# Minibinder variants against a Cajanus cajan beta-barrel domain protein

The target is the retrovirus-related Pol polyprotein from transposon TNT 1-94-like beta-barrel domain-containing protein of Cajanus cajan.

Target sequence, possibly a single domain: MYESSQNTTYDDQWYLDSGATNHLTPDLSNLGSKSDYTGQEKITIGNGQVIGINHTGTSYFLTPMSSKIFTLKDLLHVPQATKNMLSVSKFCRDNKVYIEFHTHHCLVKSQDSKETLL

Starting 75-residue binder: DFKKYRNYFEFILRNVVMIPYEAFKKNEKKIEKILKRYFKKAREIYKKNPGTEEMFEEFFRKQKEMQKELRKAVQ

Predicted complex (target, then binder):
């Protein structure tokens, strides 16, 4: 059991989103280093609603299951989001990978070598 | 019941260390050395008991150990 808020239970898993332009999280603890948002931009979501960005950061994600260090560039803290979202296009572009979707799982592969990295 | 096996990438993301750009660049060689050591450990765990609950439990422990070392390295 993880320690969830009594008022809101959000799913703390990360979801791949092929339509998203940015990575986002409602949970500030998902940023490895926090900085005040220094830009002027707002997030426009699919219904045209504009929601604010409180913090942003570029972070490296490390796991012992891969020798590659992955970047979550411009990860946005968006308190109104209900899920952690990873932009497929931004992740793939920034890390030179592609994501191979299968019925029961997905793999992260190198664009250059086709090697499965995750 | 290990539901996360459907989403290996998402399983990994729940346990990663996010290291900010400046801290990473300042400590890049130390961080890479730590990752290389833990990647080697993870490969040995995989070879020993591939796909088992024991494997995933050992991965989780090694990931937490690595997180602790990485946090110290960037402080």
């Amino acid at each position: 059991m993880y320690e969830s808020s009594q008022n809101t239970t959000y799913d703390d898993q990360w979801y791949l989103d092929s339509g998203a332009t940015n990575h986002l999280t409602p949970d500030l603890s998902n940023l490895g280093s926090k900085s005040d948002y220094t830009g002027q931009e707002k997030i426009t979501i699919g219904n045209g609603q504009v929601i604010g960005i409180n913090h942003t950061g570029t972070s490296y994600f490390l796991t012992p299951m891969s020798s590659k260090i992955f970047t979550l560039k411009d990860l946005l803290h968006v308190p109104q989001a209900t899920k952690n979202m990873l932009s497929v296009s931004k992740f793939c572009r920034d890390n030179k990978v592609y994501i191979e979707f299968h019925t029961h799982h997905c793999l992260v592969k190198s664009q250059d070598s086709k090697e499965t990295l995750l | 019941d290990f539901k996360k096996y459907r989403n290996y990438f998402e399983f990994i993301l729940r346990n990663v260390v996010m290291i900010p750009y400046e801290a990473f660049k300042k400590n890049e060689k130390k961080i890479e050395k730590i990752l290389k050591r833990y990647f080697k450990k993870a490969r040995e765990i995989y070879k020993k008991n591939p796909g088992t609950e024991e494997m995933f439990e050992e991965f989780f422990r090694k990931q937490k150990e690595m997180q602790k070392e990485l946090r110290k390295a960037v402080q």

The site centers on the target's Thr58–Phe61 strand and the following Leu62–Ile69 loop. The binder's first helix faces a hydrophobic patch that includes target Trp14, Leu16, Val108 and Leu118. The next binder loop pairs with the strand, while the second and third helices flank the target loop.

All structures and binding effects here are computed, not measured. Each round modifies the incumbent, the best design so far.

## Round 1: R14K, F39Y, L70D

These swaps give far weaker computed binding. Binder Arg14 originally contacts target Gln13, binder Phe39 covers target Met65–Ser67, and binder Leu70 grazes target Leu62. The variant cannot be placed reliably, so contacts offer no explanation.

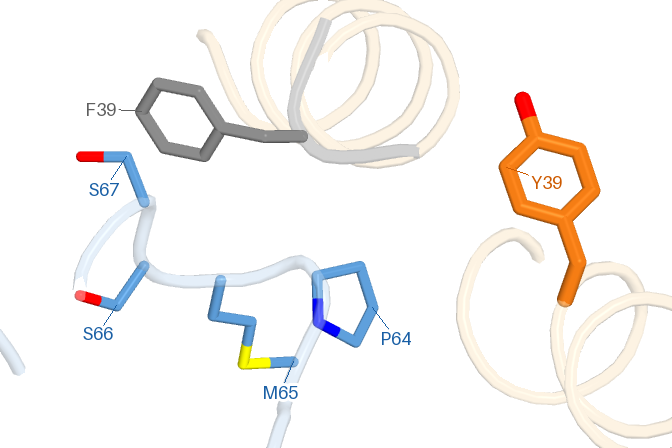
F39Y overlaid on the earlier pose, with the old side chain gray, the new orange and target Pro64–Ser67 blue. Here and below, any dashes link polar atoms that lie close in one sampled model; some don't hold up in repeat predictions, and the text doesn't count them.

## Round 2: I12L, L13Y, R14A

Modeling suggests the binder loses much of its affinity. Beforehand, binder Ile12 and Leu13 share target Phe61, and Leu13 also meets target Trp14; afterward, no dependable pose emerges. This hydrophobic patch may be sensitive to shape, though R14A could contribute.

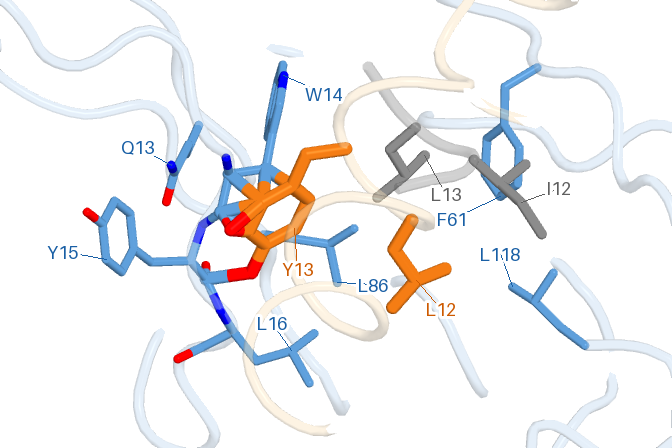
L13Y and I12L with target Trp14, Leu16, Phe61 and Leu118.

## Round 3: F11L, V17P, Y21E

This combination is predicted to be roughly binding-neutral, so the starting design stays. Binder Pro17 gains a backbone hydrogen bond with target Leu62. Binder position 21 trades its backbone bond with target Thr58 for a hydrogen bond to target Tyr60, while binder position 11 remains without steady contact. Gains and losses may cancel.

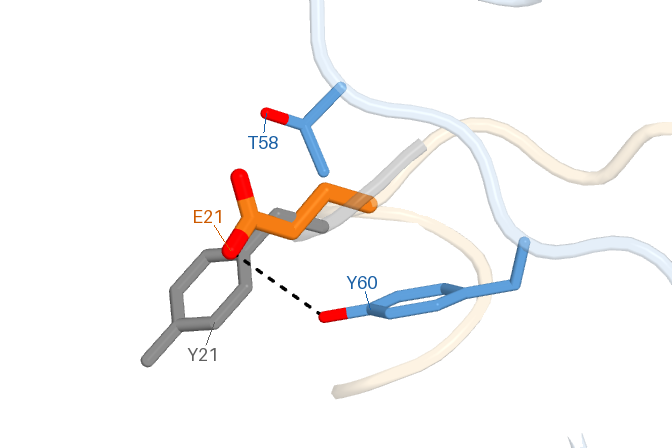
Y21E with target Thr58 and Tyr60.

## Round 4: Y21E

Alone, Y21E improves predicted target engagement and gives a new incumbent. Like the tyrosine, binder Glu21 bonds to the target's Thr58 backbone and lies against its Tyr60. Elsewhere, binder Gln63 gains a hydrogen bond to target Thr63. Glutamate plausibly suits these hydroxyl-bearing neighbors, a benefit the previous round's companion swaps apparently offset.

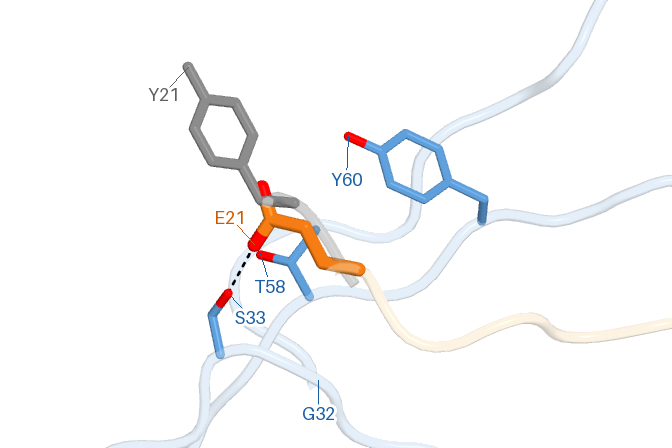
Y21E with target Gly32, Ser33, Thr58 and Tyr60.

## Round 5: M18D, E21V, I31V

Computed binding is far weaker. The incumbent's Met18 nestles among target Trp14, Phe61 and Leu72, where burying a charged aspartate would probably be costly. However, the variant has no trustworthy pose and also gives up binder Glu21, so the cause is uncertain.

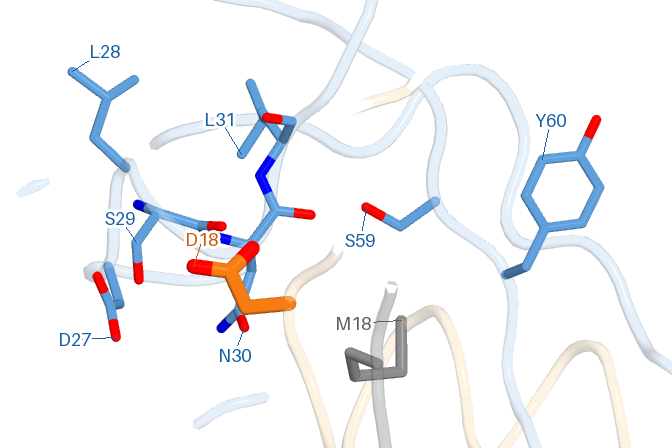
M18D overlaid on the earlier pose, with target Asp27–Leu31, Ser59 and Tyr60.

## Round 6: F39N

The binder retains about the same modeled affinity, and the incumbent stands. Binder Phe39's packing against target Met65–Ser67 gives way to hydrogen bonds with the target backbone at Pro64 and Ser66. The ring appears dispensable.

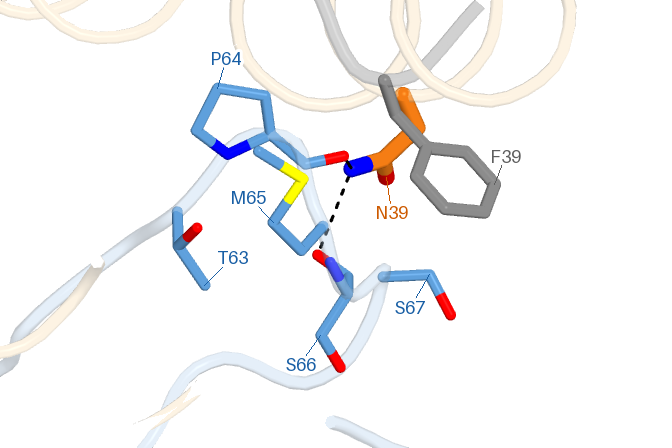
F39N beside target Thr63–Ser67.

## Round 7: R6F

R6F is about neutral for predicted binding and is not kept. Binder Arg6 only brushes target His104 and His105, and phenylalanine finds no lasting partner. The bond from binder Gln63 to target Thr63 disappears, suggesting it matters little.

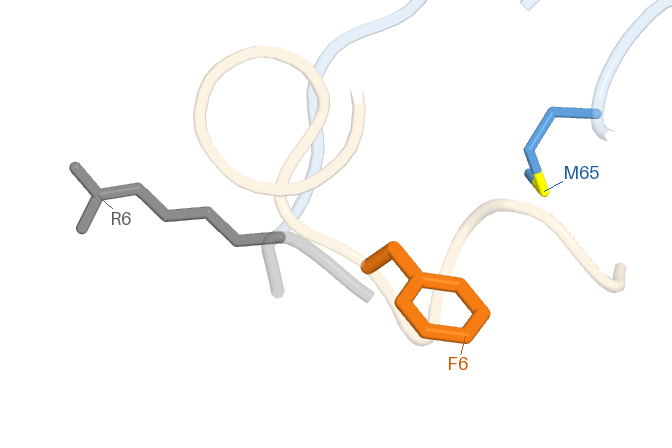
R6F and target Met65, with the old binder overlaid on the new pose.

## Round 8: M18I, K62L

Predicted engagement improves, and both swaps carry forward. Binder Ile18 keeps target Trp14 and reaches target Asn30, but sheds methionine's strand contacts. Binder Leu62 rests on target Pro64, where lysine made no steady contact. Covering that nonpolar ring may help, although neither swap is tested alone.

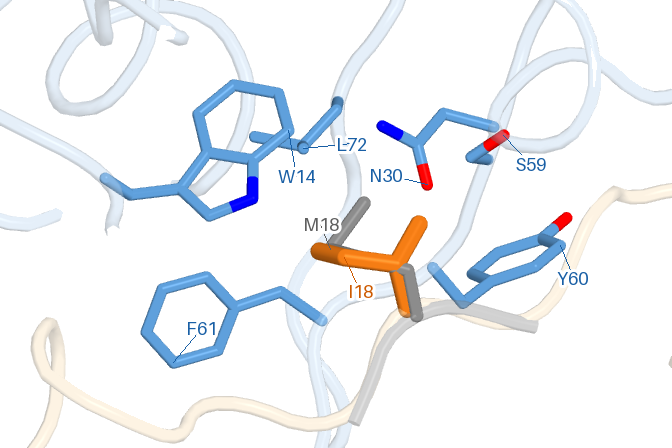
M18I with target Trp14, Asn30, Ser59–Phe61 and Leu72.

## Round 9: I19H

Computation gives far weaker binding for I19H. Like isoleucine, binder His19 pairs with the backbone of target Tyr60 and contacts target Leu62, though binder Pro20 leaves target Gly32. The contacts hardly explain so large a drop; a polar ring may fit less well beside leucine.

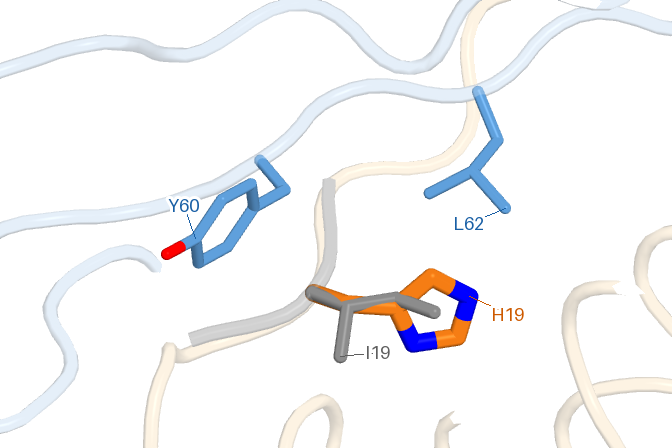
I19H with target Tyr60 and Leu62.

## Round 10: V17T, L35K, F39A

Modeling suggests the binder gains affinity, and all three swaps join the incumbent. Where binder Leu35 met only target Ile69, Lys35 also contacts target Leu62 and Ser67, hydrogen-bonding to the latter's backbone. Binder Ala39 leaves the target loop, and binder Thr17 loses a backbone bond with target Leu62. Lysine's long stem and polar tip may outweigh those losses, but its share is not isolated.

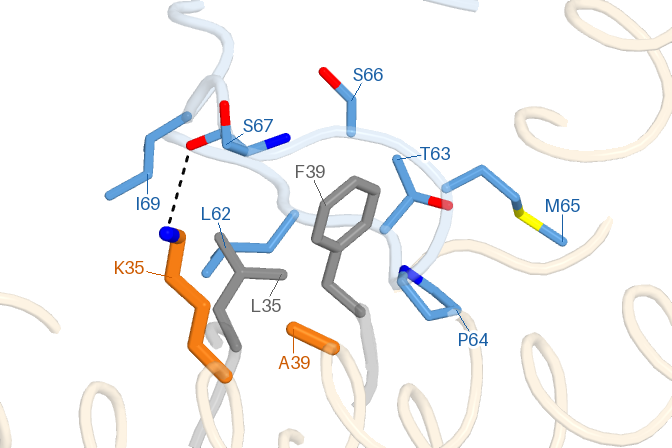
L35K and F39A with target Leu62–Ser67 and Ile69.

## Round 11: I12N, F24R, Q63M

Applied to the incumbent, these swaps strongly disfavor predicted binding. The pose shifts: binder Asn12 abandons target Thr63, Met65 and Leu118, while binder Arg24 keeps target Tyr60 but loses target Ile69. Binder Met63 exchanges a hydrogen bond for contact with target Pro64. Lost hydrophobic packing is a likely cause.

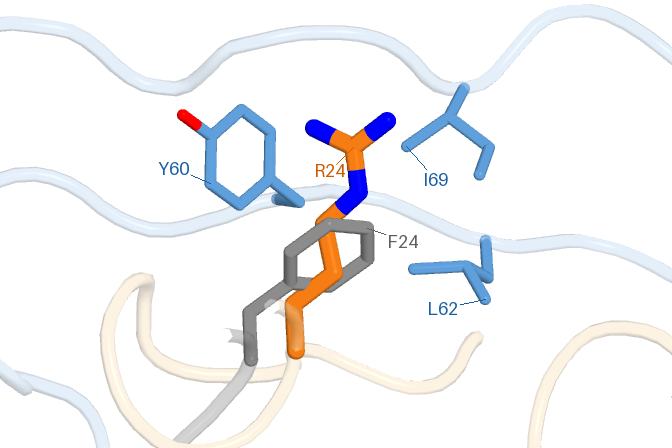
F24R with target Tyr60, Leu62 and Ile69.

## Round 12: E21W, F59L

Predicted engagement falls sharply. Binder Trp21 preserves the backbone bond with target Thr58 but lacks glutamate's hydrogen bonds to target Ser33 and Tyr60. Binder Leu59 still touches target Met65. The missing polar bonds may be responsible, though the smaller leucine could also matter.

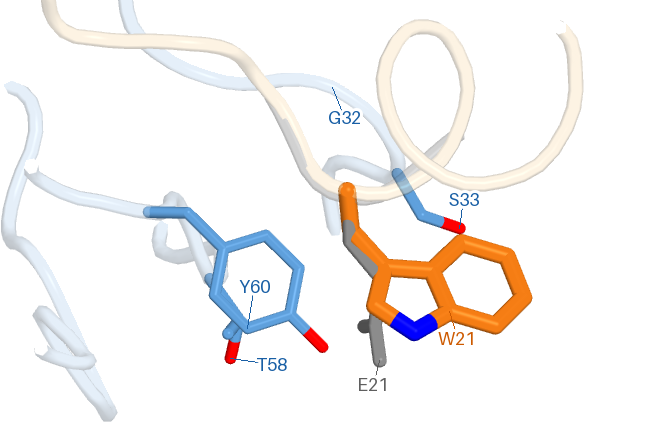
E21W with target Gly32, Ser33, Thr58 and Tyr60.

## Round 13: F9Y, I12S

This pair yields far weaker computed binding. Binder Phe9 sits among target Leu16, Phe91, Ile99, Cys106, Val108 and Leu118, whereas Tyr9 merely skims Leu16 in a shifted pose. Binder Ser12 moves from around target Met65 to target Gln13 and Tyr15. Hydroxyl groups probably suit the original nonpolar surroundings poorly.

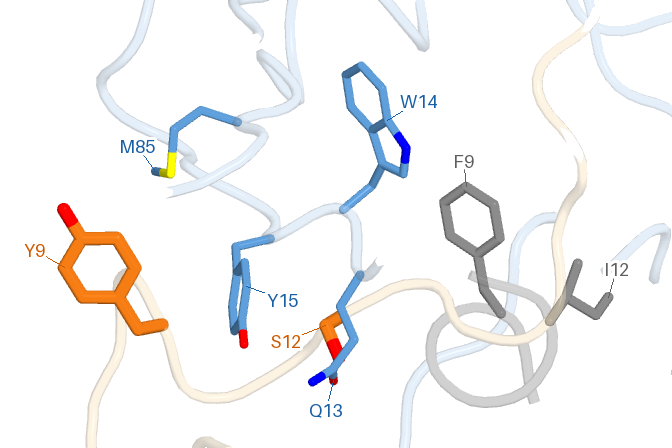
F9Y and I12S with target Gln13–Tyr15 and Met85, the old binder overlaid on the new pose.

## Round 14: L13Y, E21K, K35E

The binder loses a great deal of modeled affinity. Its Tyr13 forfeits leucine's backbone bond with target Trp14 and packing against target Leu16 and Leu86. Binder Lys21 lacks the hydrogen bonds to target Ser33 and Tyr60, and binder Glu35 cannot donate lysine's bond to target Ser67. Any of these could contribute.

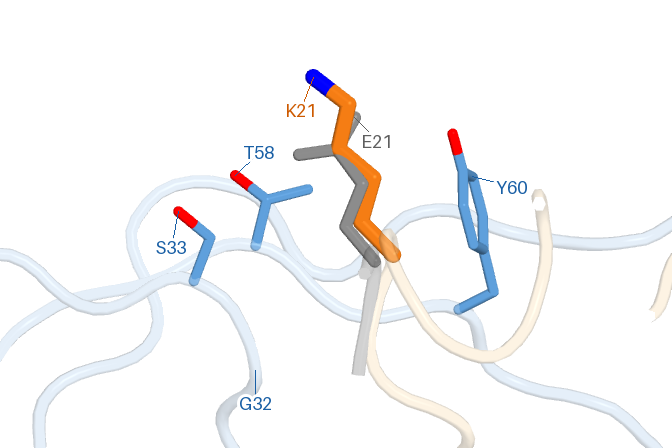
E21K with target Gly32, Ser33, Thr58 and Tyr60.

## Round 15: Y8W, A42W, Q67W

The tryptophans are predicted to disfavor binding heavily. Binder Trp8 keeps target Met65, binder Trp42 newly reaches it, and binder Trp67 loses glutamine's bond to the target's Leu62 backbone. Crowding is possible, but the contacts do not explain the size of the loss.

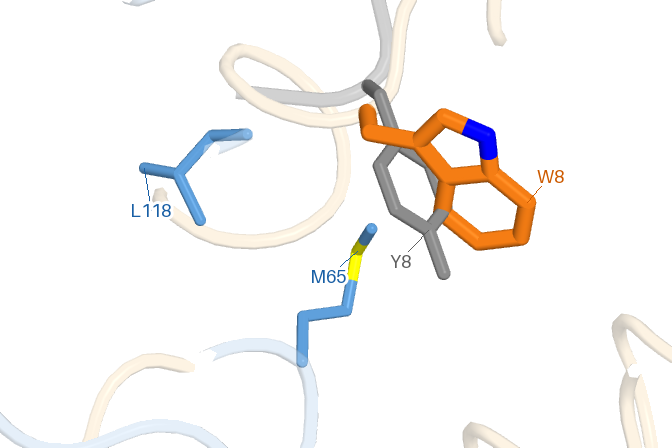
Y8W with target Met65 and Leu118.

## Round 16: L13K, I19R

Expected engagement is greatly reduced. The incumbent's Leu13 lies against target Trp14, Leu16 and Leu86, and its Ile19 pairs with target Tyr60. No reliable pose remains, perhaps because charge is unwelcome at these positions.

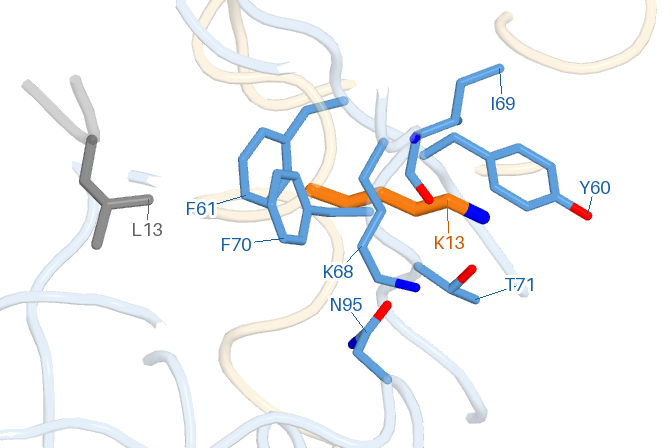
L13K overlaid on the earlier pose, with target Tyr60, Phe61, Lys68–Thr71 and Asn95.

## Round 17: I12L, F24V, L62M

Computed binding is far weaker. In the incumbent, these positions cover target Met65 and Leu118, Tyr60 and Ile69, and Pro64, respectively; the variant's placement is uncertain. All three swaps stay hydrophobic, so shape probably matters too. Both variants containing I12L fare poorly, but neither isolates it.

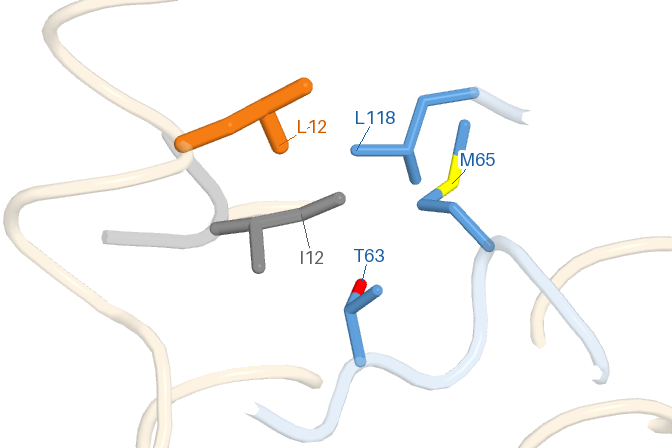
I12L with target Thr63, Met65 and Leu118.

## The final design

The best design comes from round 10, with predicted binding far better than the start. It carries V17T, M18I, Y21E, L35K, F39A and K62L, and its interface is confidently modeled.

Final sequence: DFKKYRNYFEFILRNVTIIPEEAFKKNEKKIEKIKKRYAKKAREIYKKNPGTEEMFEEFFRLQKEMQKELRKAVQ

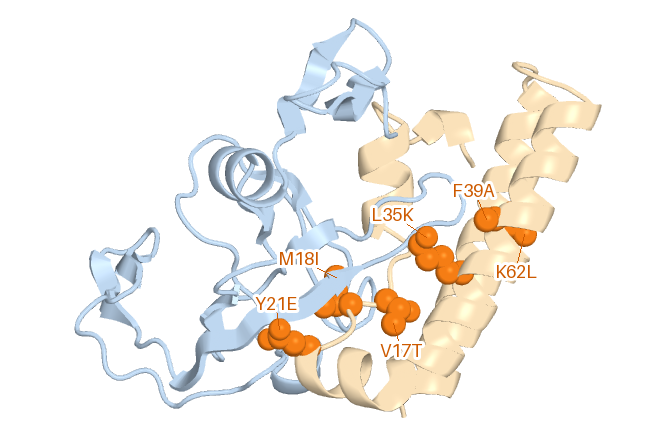
The final complex, with the target pale blue, the binder pale orange and side chains changed from the start as orange spheres.

## What this target wants from a binder

The predictions favor closely fitting hydrophobic side chains on the binder's first helix: Phe9 in the target pocket around Leu16 and Val108, Ile12 against target Met65 and Leu118, and Leu13 against target Trp14. Every variant altering them fares far worse, though always with other swaps present.

Along the target strand, the models favor nonpolar binder residues at 18 and 19, with Ile19 backbone-paired to target Tyr60. Binder Glu21 supplies hydrogen bonds to target Ser33 and Tyr60, and binder Phe24 spans target Tyr60 and Ile69. Single swaps directly support Ile19 over histidine and Glu21 over tyrosine.

Around the target loop, the favored combinations place binder Lys35 by target Ser67 and binder Leu62 on target Pro64. Binder positions 6 and 39 appear to allow some variation.

The predictions argue against polar or charged residues at the binder's hydrophobic anchors, replacing its Glu21, or loading the loop-facing surface with tryptophans. Even conservative swaps at binder positions 12 and 24 deserve caution.